A tryptophan in a helix was the most distinctive residue of the site studied on the Toprim domain protein from Bacillales. Around it lay leucines, prolines and the charged side chains of glutamates and arginines. The structures and effects described here all came from computational prediction, and none was measured.

The target sequence was: MQKVIIVEGKTDQRRLEEVLAEPVTFLLTHGTLGEEELLRRLLPYEREDVYIFVDADEPGNRLRRLLGRWFPRAKHLYTRKIYREIAHTPLAYLARVLDEAHFAVREEWLLAWERKVNGKERGRRRRRGRNRHFDEEEGSEGRGT

The starting design, a 78-residue minibinder, was: MDLKFLSHSGGKAFFKVRLKDNFTEEDLKKFVKEFAKKYKAKVKAFPLPGEYYLIKVKSKEKSKKMIKLFEEAYKAAQ

Predicted complex (target, then binder):
């Protein structure tokens, strides 16, 4: 069972590929494809480990609802409303989203994400839980300084 | 899991079907043609991996009724 991410466009795919450290199959919805063509392209992957990662705007929300009906077991990934699009989302934030969803993520982005989190630890507001990737941090014991 | 309704919109309904052991692609083509004629519908079938087909049904019938009619007809044709 392979990991599959459904995104809107090639720019989204390329941005996520800058962060990922494992092979992922990308399926593009493109803004102009109708339901028939989308089903023909996407249904062959319904038994795979499917993730839906579309923009955080109204057209994206409508697309997400449609895809959710076709893939009721699919997992949903989100960017923040303030960023709207994957293409405009900071790579460190995308790394966090992907890491929390148990994707392998390039170490440079894990380190950037952890530096951002640690830098905000003393002043951060209450947020969602984010615990699993810290288990990996503990596994790298023996770090000095 | 021989037949699954996927969605409907704009007078169109989409289904996924799996061919049973004794129900061939030729049987599916015949079924689709007969269903289309009986209900004055347009029906397309597209192959999918693993002995599955995507079925598109376009009709003037309301989608709830068309969904039920298609499901019942397909089951009876098995």
């Amino acid at each position: 069972m392979q990991k599959v991410i459904i995104v809107e466009g090639k720019t989204d795919q390329r941005r996520l590929e800058e962060v990922l450290a494992e092979p992922v199959t990308f399926l593009l919805t493109h803004g102009t494809l109708g339901e028939e063509e989308l089903l023909r392209r996407l249904l062959p992957y319904e038994r795979e480990d499917v993730y839906i990662f579309v923009d955080a705007d109204e057209p994206g929300n409508r697309l997400r609802r449609l895809l959710g009906r076709w893939f009721p077991r699919a997992k949903h990934l989100y960017t923040r409303k303030i960023y709207r699009e994957i293409a405009h989302t900071p790579l460190a934030y995308l790394a966090r989203v992907l890491d929390e969803a148990h994707f392998a993520v390039r170490e440079e982005w894990l380190l950037a994400w952890e530096r951002k989190v640690n830098g905000k630890e003393r002043g951060r507001r209450r947020r969602r839980g984010r615990n699993r990737h810290f288990d990996e941090e503990e596994g790298s014991e023996g770090r000095g300084t | 899991m021989d037949l699954k309704f996927l969605s409907h919109s704009g007078g169109k309904a989409f289904f996924k079907v799996r061919l049973k052991d004794n129900f061939t692609e030729e049987d599916l083509k015949k079924f689709v043609k007969e269903f289309a004629k009986k209900y004055k519908a347009k029906v397309k079938a597209f192959p999918l991996p693993g002995e599955y087909y995507l079925i598109k049904v376009k009709s003037k019938e309301k989608s709830k009724k068309m969904i039920k009619l298609f499901e019942e007809a397909y089951k009876a044709a098995q």

The binder lay with its strands against the target's helices and loops. Binder L6, F14, F46, L48, P49 and L54 supplied the packing, largely around target L39, R40, L43 and P44. Binder S7 and S9 hydrogen-bonded to target W70 and E35, while binder K16 and K56 formed salt bridges with target E46 and E36. Each mutant was made from the working design, the best up to that point, and compared with it.

The model suggested that S9V with K16R lowered affinity. No reliable pose emerged, so the fate of the serine's hydrogen bond to target E35 and the lysine's salt bridge to target E46 was unknown. Valine lacks the hydroxyl for that hydrogen bond, but neither substitution could be singled out, and both were dropped.

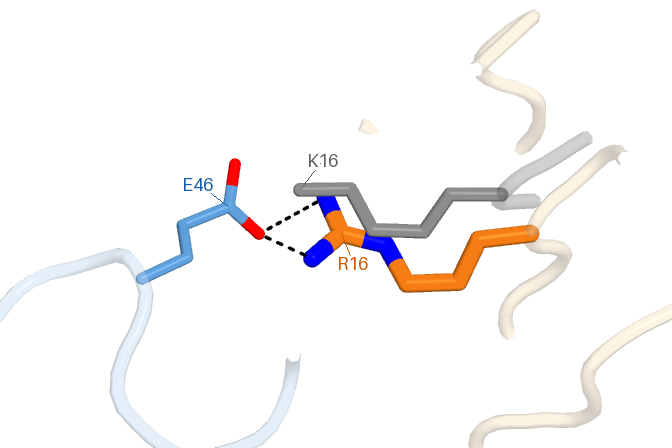
Binder K16R beside target E46, with the old side chain in gray, the new in orange and target residues in blue. Only one of the repeated predictions is pictured each time, with dashes for its possible hydrogen bonds; the text follows the consensus of the predictions, so the two can differ.

In the F46Y mutant, predicted binding was about as strong as in the working design. The phenylalanine, on the third strand, had rested against target E36 and R40. Tyrosine stayed against R40 and hydrogen-bonded to E36, an apparently even exchange that was not retained.

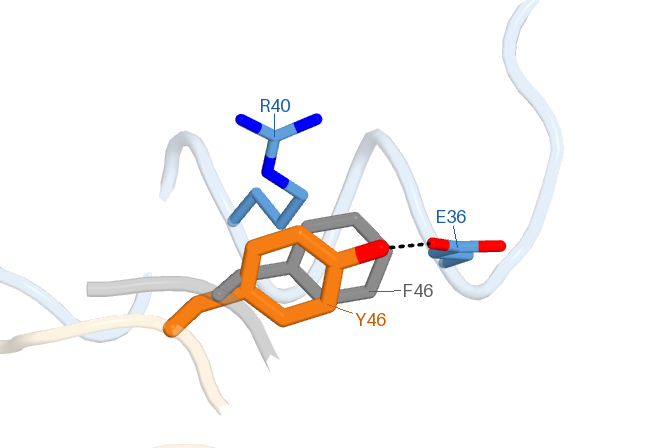
Binder F46Y with target E36 and R40.

The binder carrying L48Y was a far weaker predicted hit. This loop leucine had fitted against target L43 and P44, and the mutant could not be placed with confidence. The larger ring may have suited that nonpolar patch poorly, and leucine was kept.

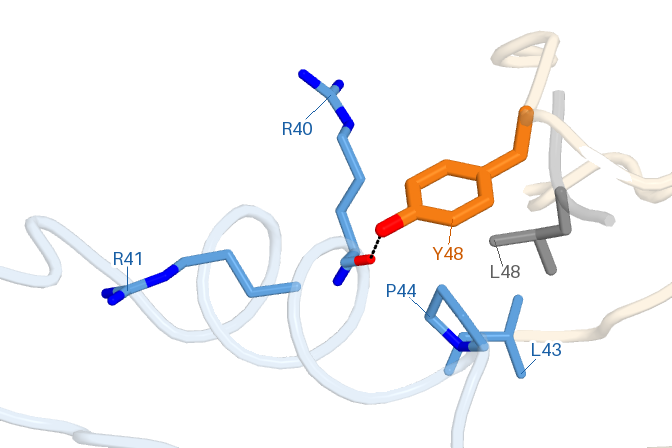
Binder L48Y with target R40, R41, L43 and P44.

Against the target, the form combining K44R and F46H was computed to perform worse. On the third strand, arginine formed a salt bridge with target E36 where lysine had made no lasting contact. Histidine hydrogen-bonded to and lay against target R40 but no longer packed on E36, and binder Y52 engaged target R47. The smaller, more polar ring may have cost more than these additions returned, although the substitutions were not separated. Both were discarded.

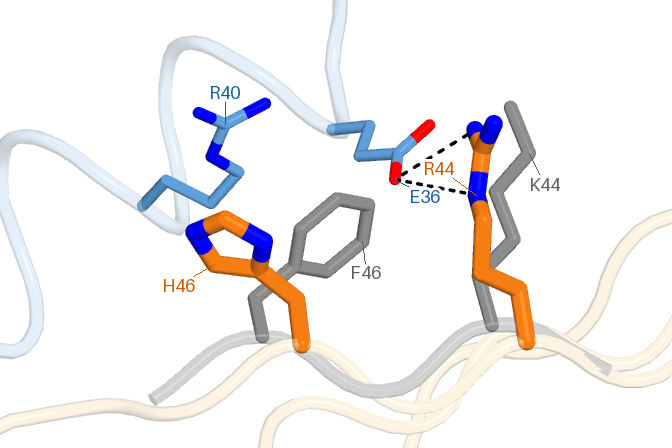
Binder F46H and K44R with target E36 and R40.

Modelling indicated that P49G with K56R left affinity about where it was. Glycine gave up the loop proline's contact with target P44 and only grazed target R47. Arginine, on the fourth strand, preserved the salt bridge to target E36, which binder K12 now joined. Binder S7, F14 and F46 lost contacts with target W70, E35 and E36, respectively. Gains and losses seemed to cancel, and the working design stood.

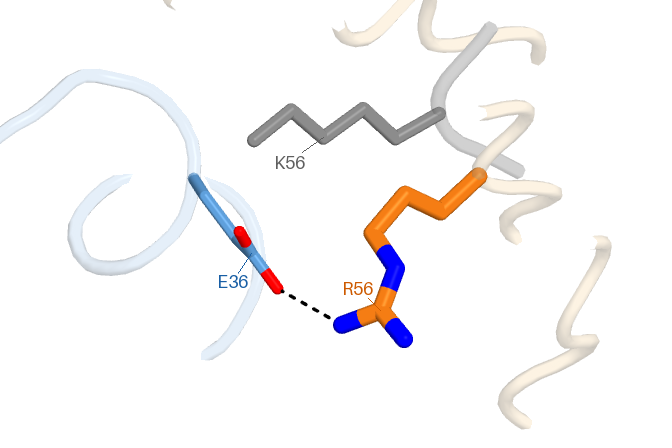
Binder K56R with target E36.

In the K4R mutant, the predicted association was stronger. The lysine on the first strand had held no steady contact, whereas arginine formed a salt bridge with target E46 and hydrogen-bonded to the backbone of target W70. Its broad guanidinium group can donate hydrogen bonds in several directions, which probably let it serve both partners. This mutant became the working design.

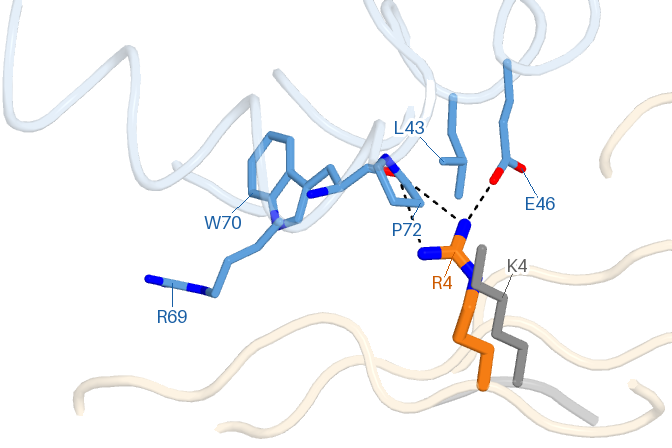
Binder K4R with target L43, E46, R69, W70 and P72.

With L48Y on this new background, the binder was a much weaker predicted hit. Tyrosine kept the contact with target P44 and hydrogen-bonded to the backbone of target R40, but it left target L43, which binder L54 picked up. The hydrogen bond appeared a poor substitute for the leucine's fit, and the substitution was rejected.

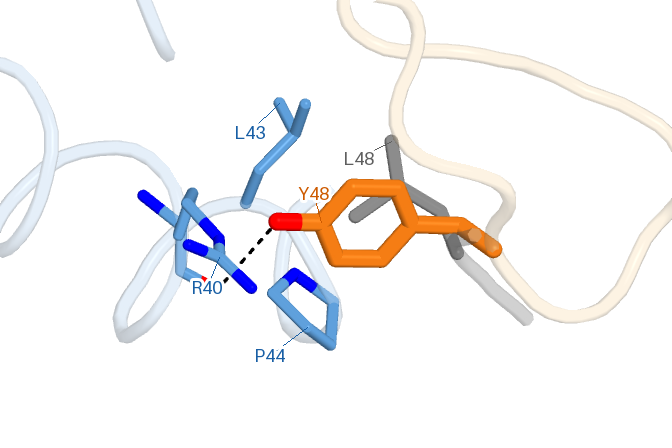
Binder L48Y with target R40, L43 and P44.

The K16R form was predicted to outperform the working design. On the second strand, arginine maintained the salt bridge to target E46 and packed against target L43 instead of E46, plausibly joining charge pairing to useful nonpolar contact. It was carried forward. The result cast suspicion on S9V in the first mutant, though that background had lacked R4.

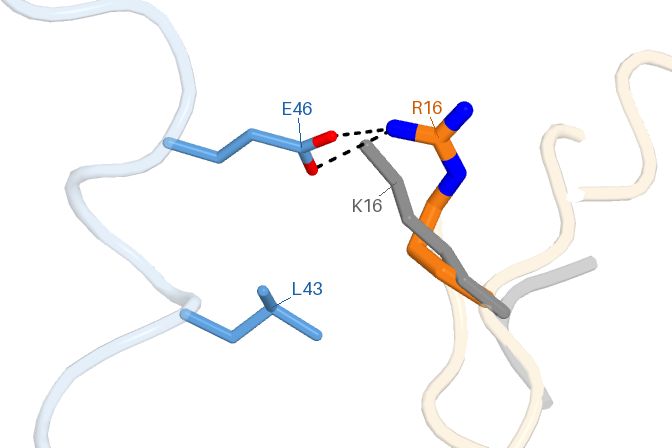
Binder K16R with target L43 and E46.

The model suggested that S7R with F46Y sharply reduced affinity. Binder S7 had by then been hydrogen-bonding to both target E35 and W70, and the mutant yielded no dependable pose. Since F46Y had earlier been tolerated, the likelier cause was a long, charged arginine in the space of a small serine. The pair was dropped.

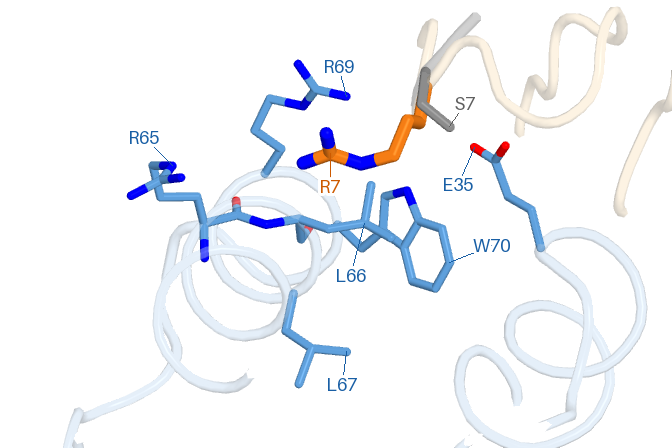
Binder S7R, laid onto the earlier design's pose, with target E35, R65, L66, L67, R69 and W70.

With F46Y alone, predicted binding matched that of the working design. Tyrosine again traded packing on target E36 for a hydrogen bond while remaining against target R40. It was not adopted, but its neutrality strengthened the case against S7R.

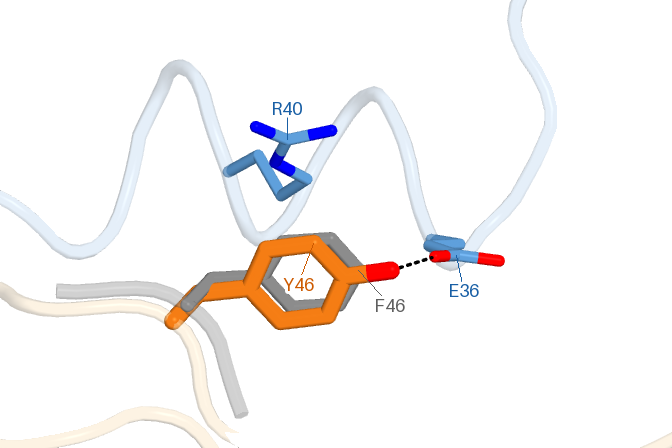
Binder F46Y with target E36 and R40.

The binder bearing L6V and R16H was a far weaker predicted hit. No trustworthy pose was obtained. Valine might have fallen short of target L39, which the first-strand leucine had touched, and a shorter, mostly neutral histidine would poorly replace arginine against target L43 and E46. Either could have been responsible, and neither was kept.

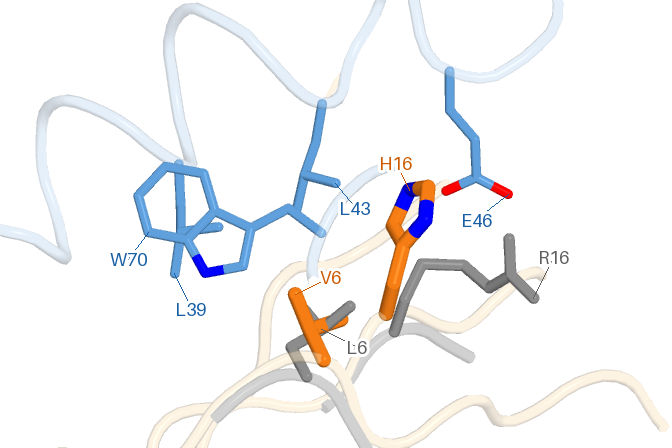
Binder L6V and R16H with target L39, L43, E46 and W70.

The A76K form was computed to perform on a par with the working design. Neither residue at this position in the binder's second helix made a persistent target contact, so the added charge presumably had little to act on. Alanine remained.

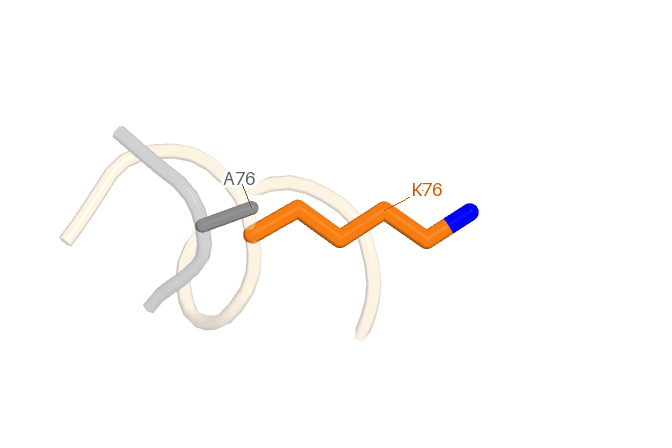
Binder A76K, with no target residue near enough to be drawn.

According to the model, L48Y lowered affinity in the design carrying both new arginines. Here tyrosine touched target L43 and P44 and hydrogen-bonded to target E46, against which binder R16 and Y52 also packed, but binder P49 lost its hold on P44. Leucine was retained. Tyrosine had been unfavorable on every background, suggesting that this loop accommodated a bulky ring badly whatever its hydroxyl reached.

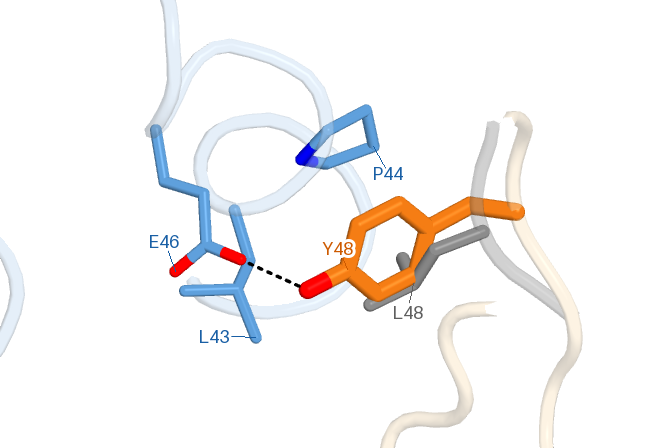
Binder L48Y with target L43, P44 and E46.

In the mutant combining F46Y and K56A, predicted binding was stronger. Alanine surrendered the lysine's salt bridge and scarcely reached target E36. Tyrosine now both hydrogen-bonded to and packed on that glutamate while still meeting target R40, and binder K12 supplied a replacement salt bridge to E36. Binder S9 took over from F14 in packing against target E35. Because F46Y alone had been neutral, the gain required K56A, either by itself or in combination, perhaps because it freed room around E36. Both entered the working design.

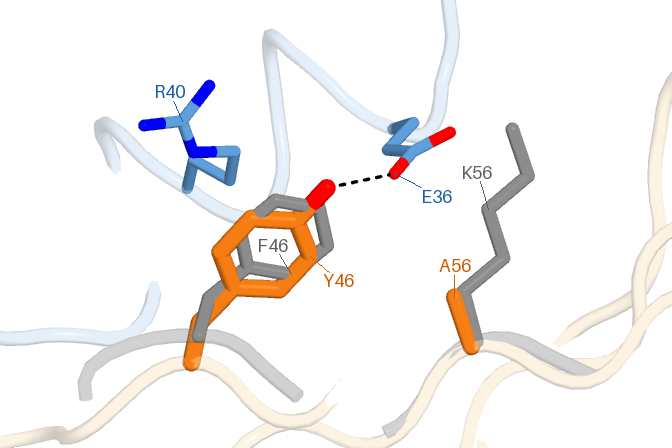
Binder F46Y and K56A with target E36 and R40.

The binder with L6N was a much weaker predicted hit. Asparagine lost the leucine's contact with target L39, and the pose shifted. Binder F5 moved against target L39 and W70 and binder S9 hydrogen-bonded to target E35, but binder R4 lost its links to target E46 and the backbone of R69 and W70. The leucine, which was kept, thus seemed to be a hydrophobic anchor that held the first strand in position.

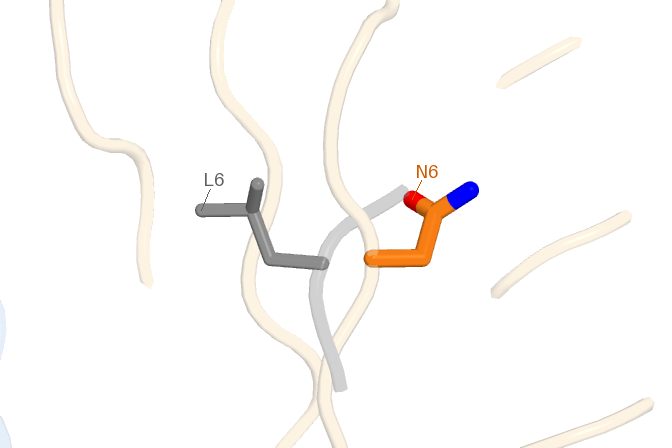
Binder L6N, with the old binder laid onto the new pose and no target residue near enough to be drawn.

The L54F form performed about as well as the working design in the prediction. On the fourth strand, phenylalanine preserved the leucine's packing against target L39, R40 and L43 and extended it to target E36, while binder F14 regained target E35. The position apparently had room for a ring but gained nothing from it, so leucine stayed.

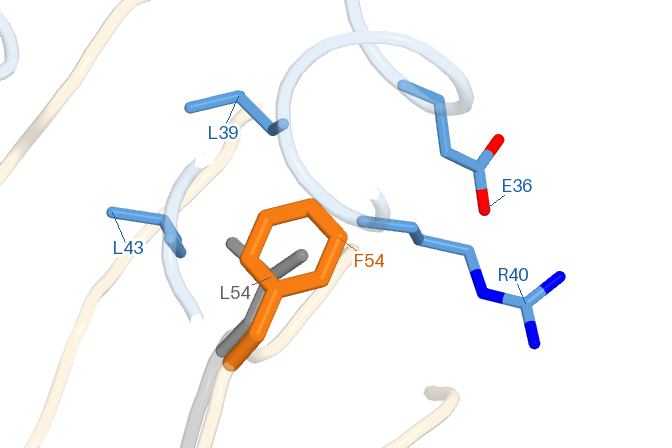
Binder L54F with target E36, L39, R40 and L43.

The model suggested that R4V with R18N weakened affinity. Valine reproduced none of the arginine's interactions with target E46, P72 or the backbone of R69 and W70, although binder Y52 came to rest on E46. Position 18, on the second strand, had no stable target contact before or after. The loss of R4 was therefore the more probable cause, and both substitutions were set aside.

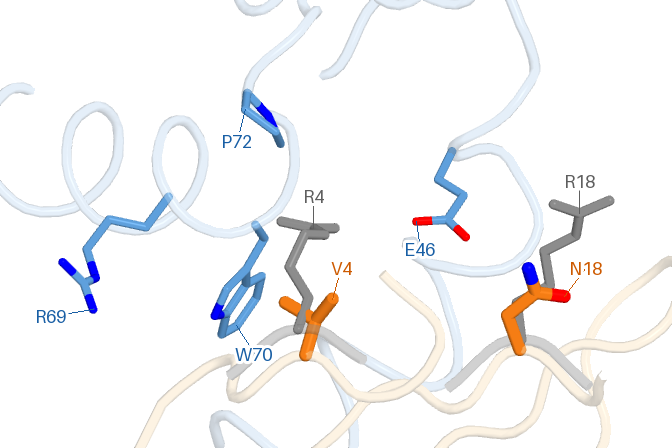
Binder R4V and R18N with target E46, R69, W70 and P72.

In the H8D mutant, predicted binding was essentially unchanged. Both side chains at this first-strand position only brushed target E35, probably too lightly for the new negative charge to matter. Histidine was retained.

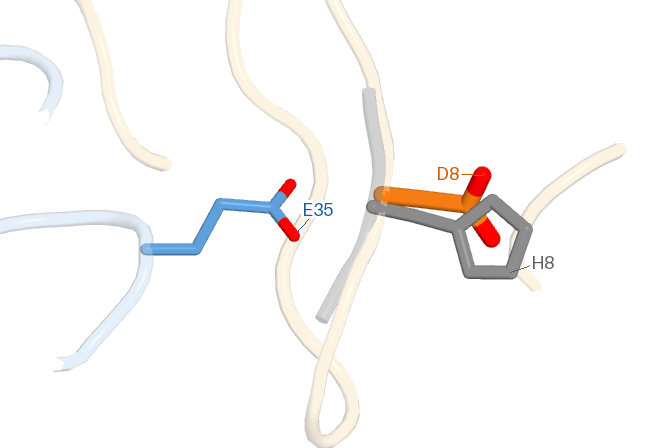
Binder H8D with target E35.

The best design overall carried K4R, K16R, F46Y and K56A. It had a confidently modelled interface and was predicted to bind far better than the starting design.

Its sequence was: MDLRFLSHSGGKAFFRVRLKDNFTEEDLKKFVKEFAKKYKAKVKAYPLPGEYYLIAVKSKEKSKKMIKLFEEAYKAAQ

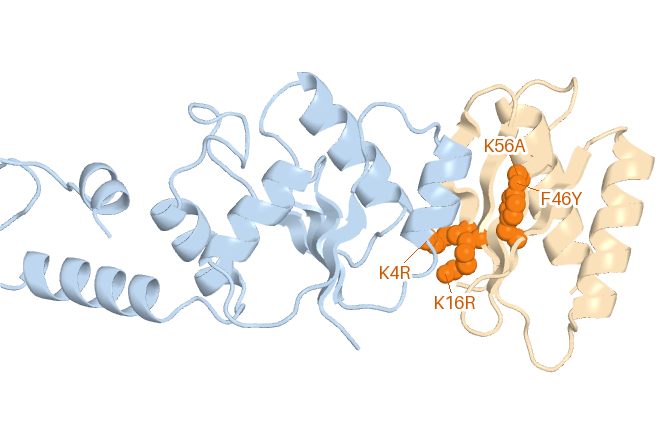
The final complex, with the target in pale blue, the binder in pale orange and side chains differing from the start as orange spheres.

Taken together, the predictions favored a hydrophobic center bordered by well-placed polar groups. Binder L6, F14, L48 and L54, with P49 alongside, covered target L39, L43 and P44, and position 54 accepted either leucine or phenylalanine. Arginine was preferred to lysine at binder positions 4 and 16, where both paired with target E46, R4 also reaching the backbone of target R69 and W70 and R16 resting on L43. A small serine at position 7 suited target E35 and W70. Around target E36 and R40, the favored arrangement was binder Y46 together with A56, leaving K12 to provide the salt bridge.

The predictions argued against asparagine at binder position 6, tyrosine at 48 and, less directly, arginine at 7 and valine at 4. Charges added at peripheral positions 8 and 76 made little difference, and new hydrogen bonds brought no reliable benefit when they came at the expense of existing packing.